Side-chain replacements in a minibinder against a carbohydrate-binding protein

The target is a carbohydrate-binding protein from Eubacteriales, or possibly one domain of it.

Target sequence: MAKKSYDENGVLLSKKTLYSGDIIKVTYTGLLVQSGASGVFLHVGFGDKWENPSLIPMNYENGVFTADIEILNYKEFGICFKDTAENWDNNSGNNYVFSISKKPVKKETAKKKEGSTAEKTTKAKTKAKVKAKTI

Starting minibinder sequence: SLSNYRITLNLPPEDQPKSEEEREELKREVLRRAEEQGVKPGQEFEVTVRGERYLVRYRLLKNRVAFFARKLPPQ

Predicted starting complex, target first:
């Protein structure tokens, strides 16, 4: 099952809500690091069939590994980790799975200066507020 | 004893057992063999389950034992 957070596994993403086209940073301090790995690779796959797989060498600094990945147009993606000795951290075979959100329909930040001109008061009969101008 | 720890079994994607039943069987056999043979952390040992050979080793972590395994080529 997709999970929003795997902080307890030492797996962190730079964004909470993920959209296709995003470039995000994966930060890893989990099992392989705790086991003394000197090199870690990020393995990525998309969808329910692990499509567009890639294996990305991670950058190491001060006990932390990082790598950037591009989020592809799928409903979800999974990641796992491999060290230079071919040991894996794949969440006991379940992988670390994240949902990919659909982009909101051209929603802007709440902006007071929205010059809304036409307003579609379709069929809905409206209450007091609109009873003066709505039909 | 290793059985006093939370046990995890970690395999490459291509080496995953075909079912959860097989995974649990492999996990039990890996633990049993490691204890039976007195395997030390980092020491490699072989386990065979349902005709599949695995090369295994483990590390002791703060609150768990992590077994790392991979399939060996067929004989």

Nothing here is measured; all structures and outcomes are computed predictions.

1. The first mutant carries phenylalanine in place of Leu11, a binder loop residue whose backbone hydrogen-bonds to Asn90 of the target. Set against the starting design, it is predicted to be a weaker binder and is not kept. It cannot be placed reliably on the target. Since the original bond uses the main chain, the larger ring may act indirectly, by disturbing the loop.

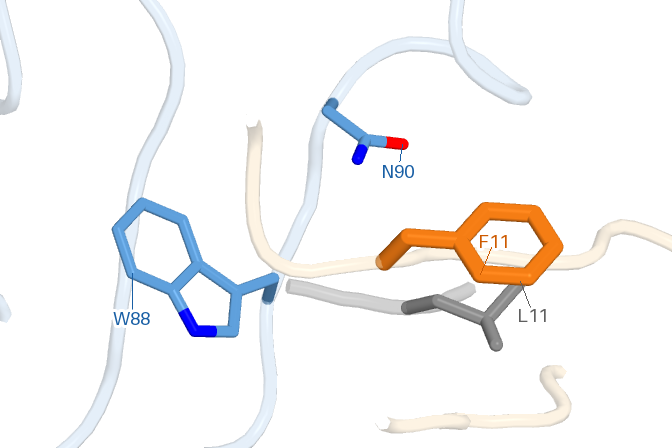
Phenylalanine (orange) in place of Leu11 (gray), with target residues Trp88 and Asn90 in blue. Only one of the repeated predictions is pictured each time, with dashes for its possible hydrogen bonds; the text follows the consensus of the predictions, so the two can differ.

2. Two replacements on the binder's fourth strand put tyrosine in place of both Arg64, which grazes target Leu31 and Gln34, and Ala66, which rests against the same leucine. The prediction for the pair is that binding goes down, so the starting design stands. Neither tyrosine has a dependable position. Two large rings may crowd this patch, but their effects cannot be separated.

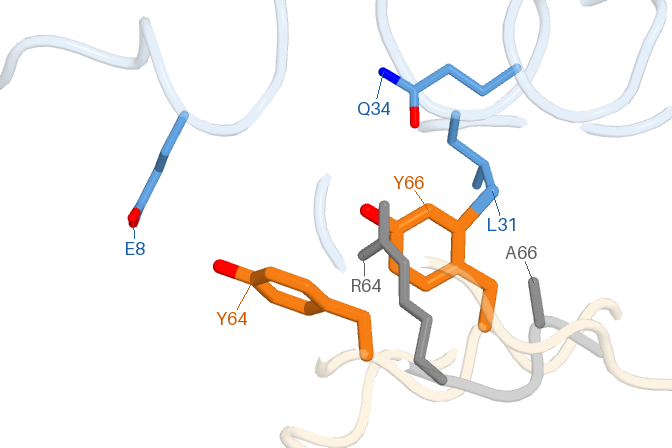
Tyrosines in place of Ala66 and Arg64, with target Glu8, Leu31 and Gln34.

3. This mutant has methionine in place of Asn10 and leucine in place of Arg57. The asparagine, on the first strand, lightly touches target Leu31, Trp88 and Ser92; the arginine, on the third, just reaches target Ala85 and Asn87. With both replacements, the complex is expected to form less readily than with the starting design, and both are dropped. No clear binding mode emerges, and either lost polar group could be responsible.

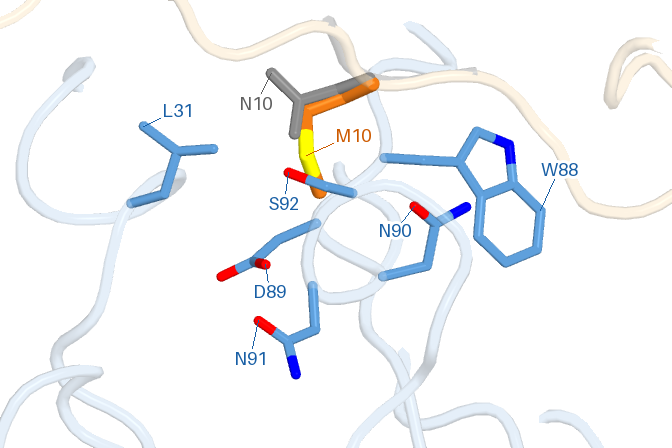
Methionine in place of Asn10, laid onto the earlier design's pose, with target Leu31, Trp88 and Ser92.

4. Tryptophan in place of Asn10 is paired with phenylalanine in place of Arg64, exchanging two polar residues that skim target Leu31 for aromatic ones. Once these replacements are made, the modelled interaction is undermined, and the starting design is retained. The binder's placement is uncertain, though added hydrophobic bulk near this leucine appears insufficient to improve the fit.

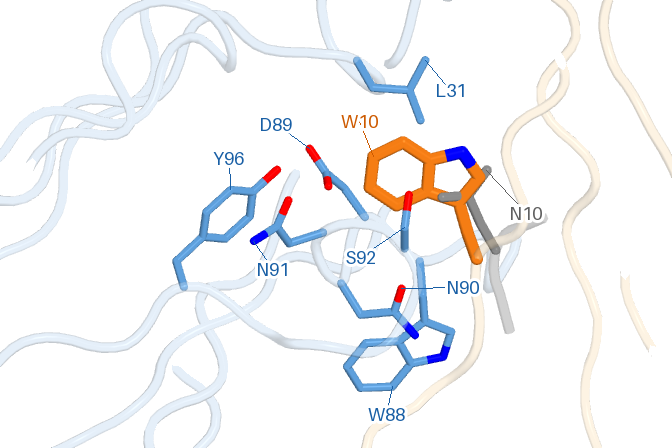
Tryptophan in place of Asn10, with target residues including Leu31, Trp88, Asn90 and Tyr96.

5. Asparagine in place of Pro12 accompanies tyrosine in place of Arg64. The loop proline lies against target Trp88, while the arginine brushes target Leu31 and Gln34. Relative to the starting design, the combination is predicted to harm binding and is set aside. Its contacts are unresolved. Losing the proline's fit against the tryptophan is a plausible cause, but the tyrosine may contribute.

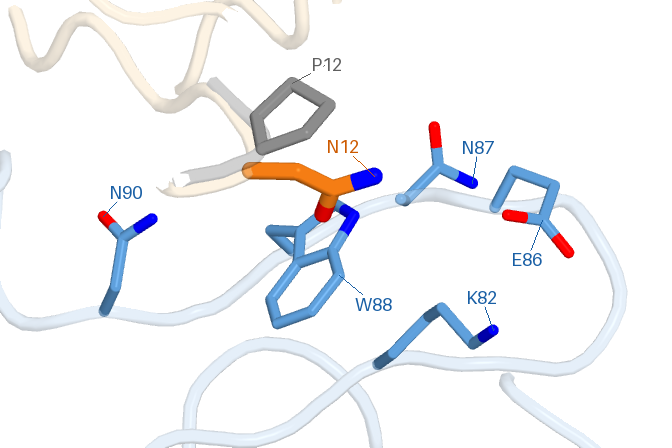
Asparagine in place of Pro12, laid onto the earlier design's pose, with target Asn87, Trp88 and Asn90.

6. Isoleucine in place of Pro12 changes only the loop residue that meets target Trp88. This mutant is computed to be a weaker binder than the starting design and is discarded. It has no well-defined position on the target. Isoleucine is also nonpolar, which suggests that proline offers something more, such as its ring shape or its restraint of the backbone.

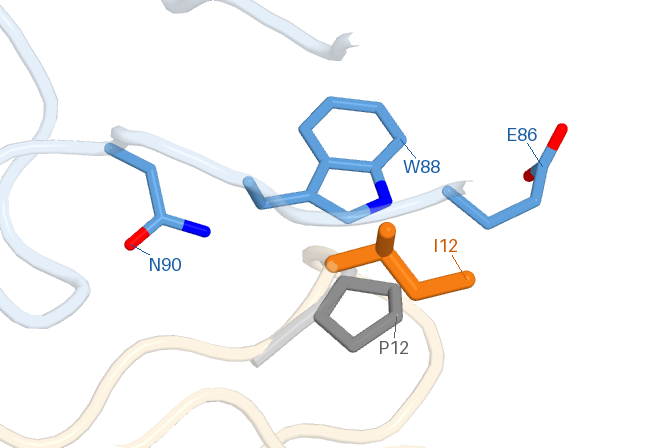
Isoleucine in place of Pro12, laid onto the earlier design's pose, with target Glu86, Trp88 and Asn90.

7. Tyrosine in place of Pro12 brings an aromatic side chain to the same contact with target Trp88. The predicted result is that binding falls, leaving the starting design ahead. No trustworthy arrangement is found. Aromatic rings can stack on tryptophan, but this site seems to prefer the compact, rigid proline.

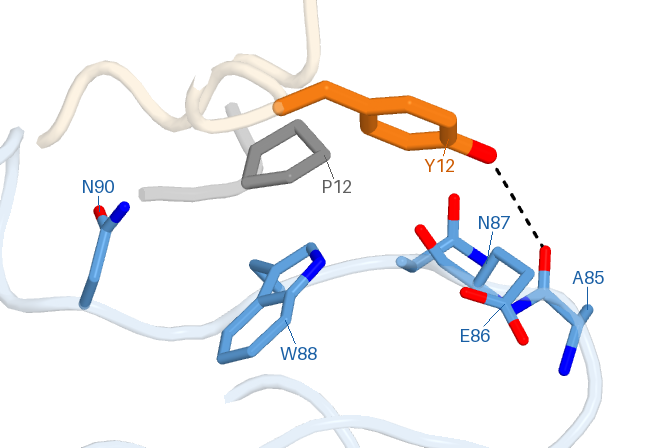
Tyrosine in place of Pro12, with target Ala85, Glu86, Asn87, Trp88 and Asn90.

8. On the third strand, glutamine goes in place of Leu61, which sits against target Leu31 and Gln34. With this replacement, the complex is expected to form less readily, and the starting design again stays. The new contacts cannot be assigned, but a polar amide is probably a poorer partner for the target's leucine than a hydrocarbon side chain.

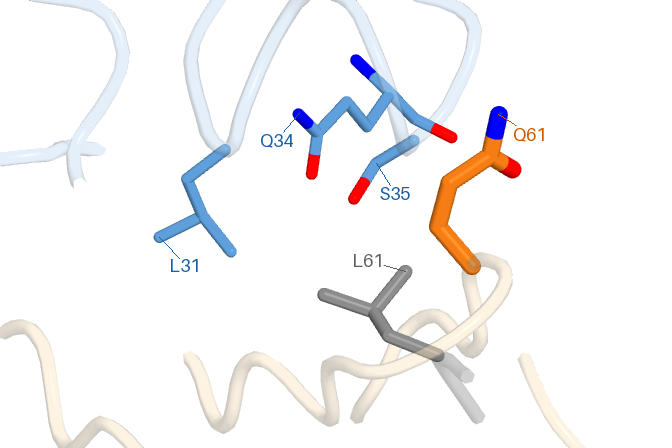
Glutamine in place of Leu61, with target Leu31, Gln34 and Ser35.

9. Glutamine in place of Arg64 alters the fourth-strand residue at the fringe of target Leu31 and Gln34. Once it is made, the predicted interaction is strengthened, and this mutant becomes the best design so far. The glutamine touches the same two residues just as lightly, so the contacts do not explain the gain. A shorter, uncharged polar side chain may be easier to accommodate here.

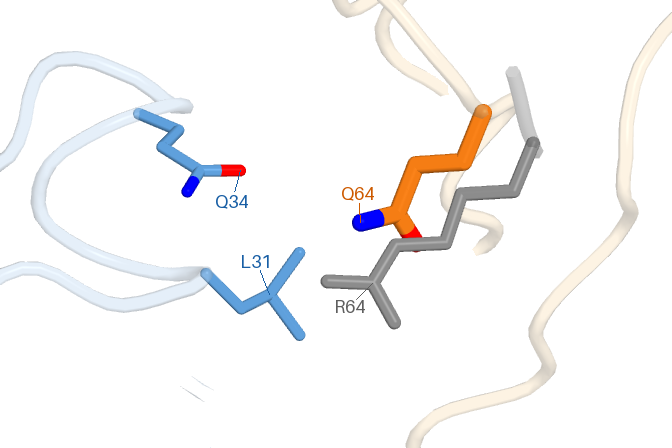
Glutamine in place of Arg64, with target Leu31 and Gln34.

10. The design carrying Gln64 now receives phenylalanine in place of Leu11, whose main chain bonds to target Asn90. The replacement is predicted to be very harmful to binding, and leucine stays. As before, the binder finds no convincing position, consistent with a loop that accommodates the ring poorly.

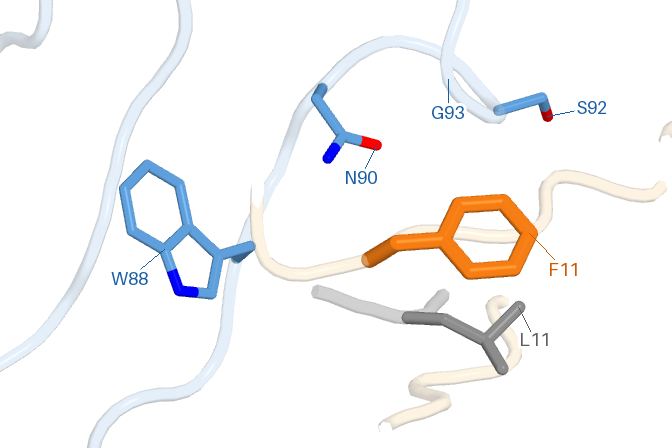
Phenylalanine in place of Leu11, with target Trp88, Asn90, Ser92 and Gly93.

11. Valine goes in place of Arg59, a third-strand residue that leans on target Ser35 and hydrogen-bonds to its backbone. Compared with the best design so far, this mutant is predicted to be a far stronger binder, and Val59 is carried forward with Gln64. The valine loses the hydrogen bond and only grazes the serine, so its contacts do not account for the improvement. Removing a long, flexible, charged side chain may be worth more than the bond it made.

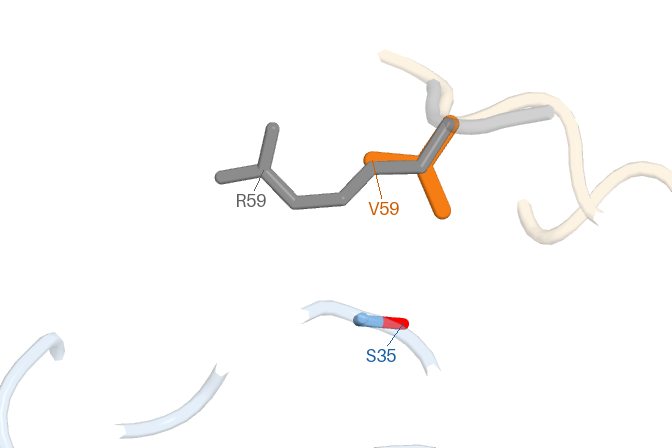
Valine in place of Arg59, with target Ser35.

12. Glutamine in place of Asn10 is combined with phenylalanine in place of Leu11. In the best design so far, the asparagine rests on target Leu31 and the leucine's backbone bonds to target Asn90. The prediction is that binding drops sharply, and neither replacement is kept. Gln10 hydrogen-bonds to the backbone of target Asn90 and Ser92, and Phe11 retains the main-chain bond. These reasonable-looking contacts leave the loss unexplained.

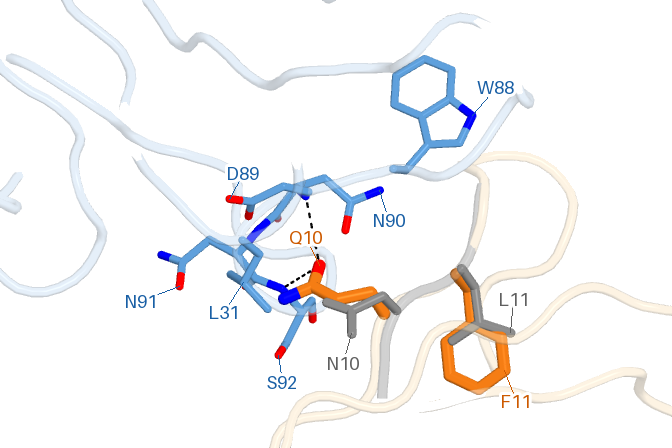
Glutamine in place of Asn10 and phenylalanine in place of Leu11, with target Leu31, Asn90 and Ser92.

13. Phenylalanine in place of Leu11, the backbone partner of target Asn90, is next made alone in the design with Val59 and Gln64. The complex is then expected to form far less readily, and the mutant is dropped. The backbone bond survives, and binder Ala66 and Phe68 gain contact with target Leu31 and Trp88, respectively, while binder Gln16 loses its hydrogen bond to Asn90. Phenylalanine thus suffices for a large predicted loss without Gln10, perhaps by straining the loop.

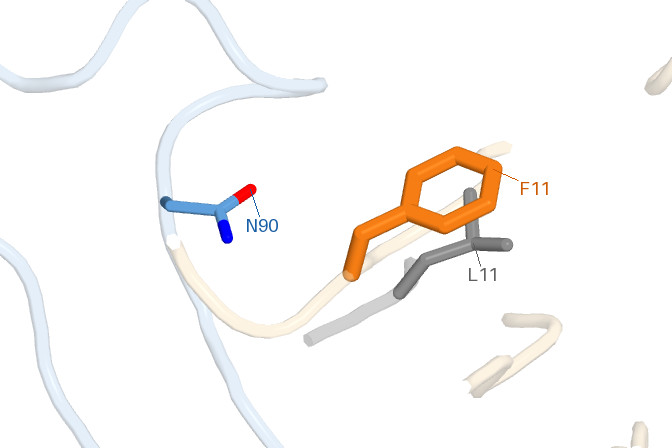
Phenylalanine in place of Leu11, with target Asn90.

14. Proline goes in place of Val59, which has only a glancing contact with target Ser35. After this replacement, the modelled interaction is about as strong as in the best design so far, which keeps its valine. Proline touches the serine equally lightly, but the binder shifts. Its Arg6 forms a salt bridge with target Glu8, its Leu9 backbone bonds to target Ser92, and its Asn10 meets target Trp88, while its Gln16 loses the bond to target Asn90. These changes may offset one another, and either compact nonpolar residue seems acceptable at position 59.

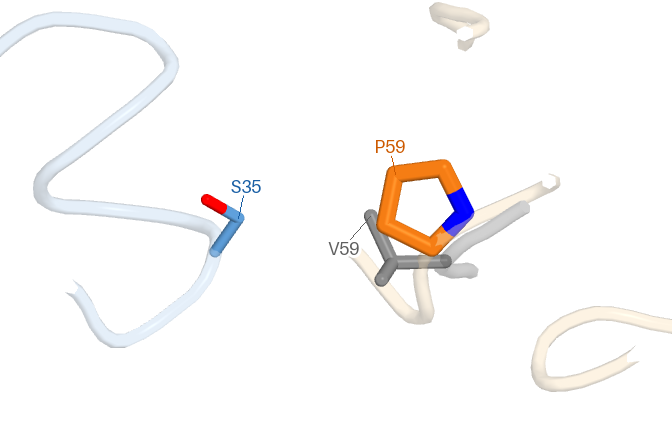
Proline in place of Val59, with target Ser35.

15. This mutant has phenylalanine in place of Gln16 and alanine in place of Phe68. The loop glutamine hydrogen-bonds to target Asn90 and contacts Gly93; the fourth-strand phenylalanine covers target Leu31, Leu32, Ser35 and Asn87. Together the replacements are predicted to benefit binding, and both join the best design so far. Phe16 lies across target Asn90, Ser92 and Gly93, whereas Ala68 reaches only target Leu31. The binder moves, gaining a salt bridge from its Arg6 to target Glu8 and backbone hydrogen bonds from its Leu9 to target Ser92. Its Arg23 and Arg57 lose their bonds to target Ser92 and Asn87, respectively. A flat ring may suit the small residues of the target loop, and alanine may allow the binder to resettle, but neither can be credited alone.

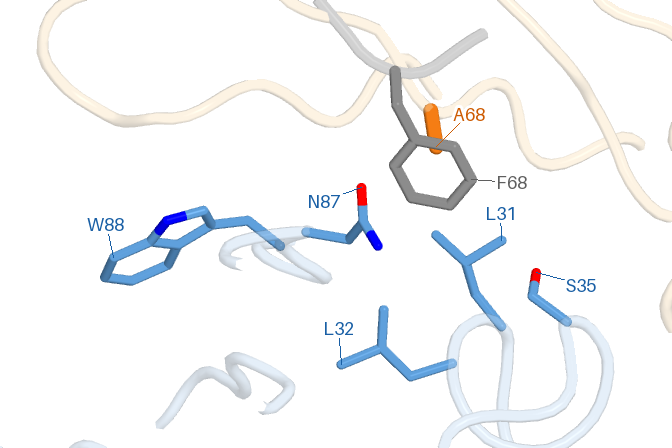
Alanine in place of Phe68, with target Leu31, Leu32, Ser35, Asn87 and Trp88.

16. Methionine goes in place of Asn10, which now contacts target Leu31 and Asp89 and hydrogen-bonds to the backbone of target Asn90 and Asn91. Against the best design so far, the mutant is computed to be a far weaker binder and is rejected. Its placement is unreliable. Methionine lacks the amide that makes those bonds, a likely reason for the loss.

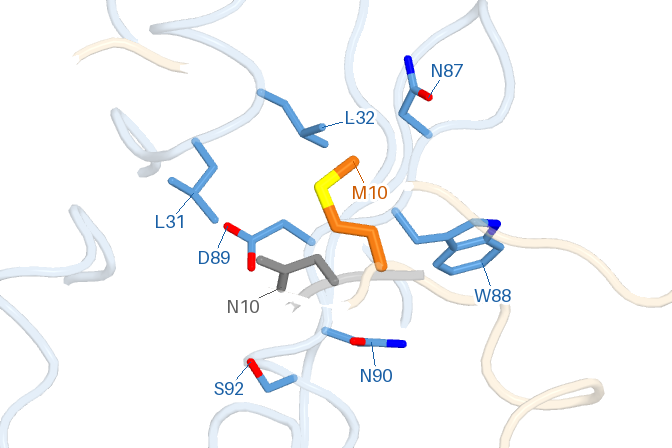
Methionine in place of Asn10, with target residues including Leu31, Asp89 and Asn90.

17. Glutamine in place of Phe16 comes with glutamate in place of the binder's own Leu31. The ring covers target Asn90, Ser92 and Gly93, while the leucine, in the first helix, has no lasting contact with the target. The prediction is that binding falls steeply, so both replacements are discarded. Gln16 only brushes target Asn90 and Gly93, Glu31 makes no persistent contact, and binder Asn10 gains a bond to the backbone of target Ser92. Loss of the ring's packing may be the cause, although the glutamate could also unsettle the binder's fold.

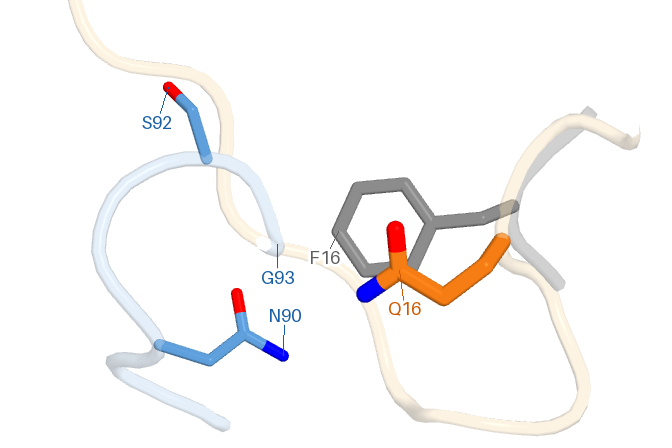
Glutamine in place of Phe16, with target Asn90, Ser92 and Gly93.

18. Leucine goes in place of Pro13, the second loop proline lying against target Trp88. With this replacement, the complex is expected to form far less readily than with the best design so far, and proline is retained. No dependable binding mode is obtained. The adjacent prolines probably hold the loop in a shape that fits the tryptophan.

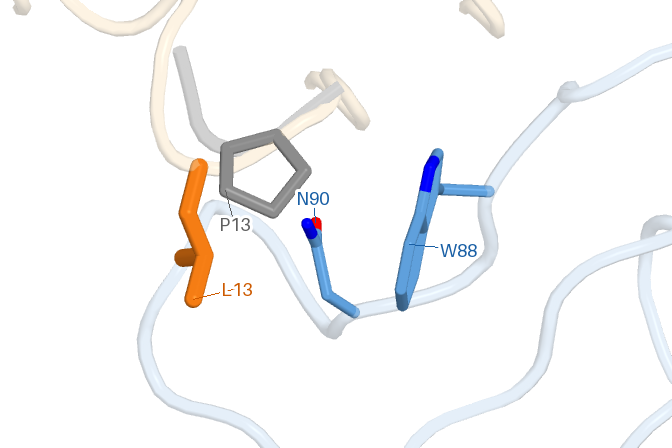
Leucine in place of Pro13, with target Trp88 and Asn90.

The best design overall is mutant 15, which is predicted to bind far better than the starting design and has a confidently modelled interface. It carries phenylalanine in place of Gln16, valine in place of Arg59, glutamine in place of Arg64 and alanine in place of Phe68.

Final sequence: SLSNYRITLNLPPEDFPKSEEEREELKREVLRRAEEQGVKPGQEFEVTVRGERYLVRYVLLKNQVAFAARKLPPQ

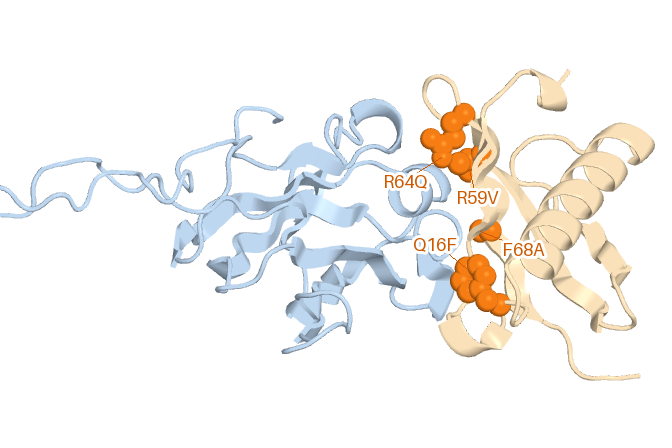
The whole final complex, with the target in pale blue, the binder in pale orange and the side chains that differ from the start as orange spheres.

The predictions favor a binder that engages two main patches. Along the target stretch from Trp88 to Gly93, they favor prolines at binder positions 12 and 13 against the tryptophan, a short amide at 10 to bond with the target backbone, and main-chain hydrogen bonds from Leu9 and Leu11. An aromatic ring at 16 covers the end of this stretch, though its benefit is seen only together with alanine at 68.

Around target Leu31, Gln34 and Ser35, the favored binder side chains are nonpolar and modest in size: Val59, Leu61, Ala66 and Ala68. Polar contacts complete the final interface, with binder Arg6 pairing with target Glu8, and both Arg6 and Gln64 hydrogen-bonding to target Asn9. The predictions argue against phenylalanine at 11, methionine at 10, glutamine at 61, arginine at 59 or 64, and replacing either loop proline. Aromatic residues at 10, 64 and 66 also fare poorly, although they appear only in double mutants.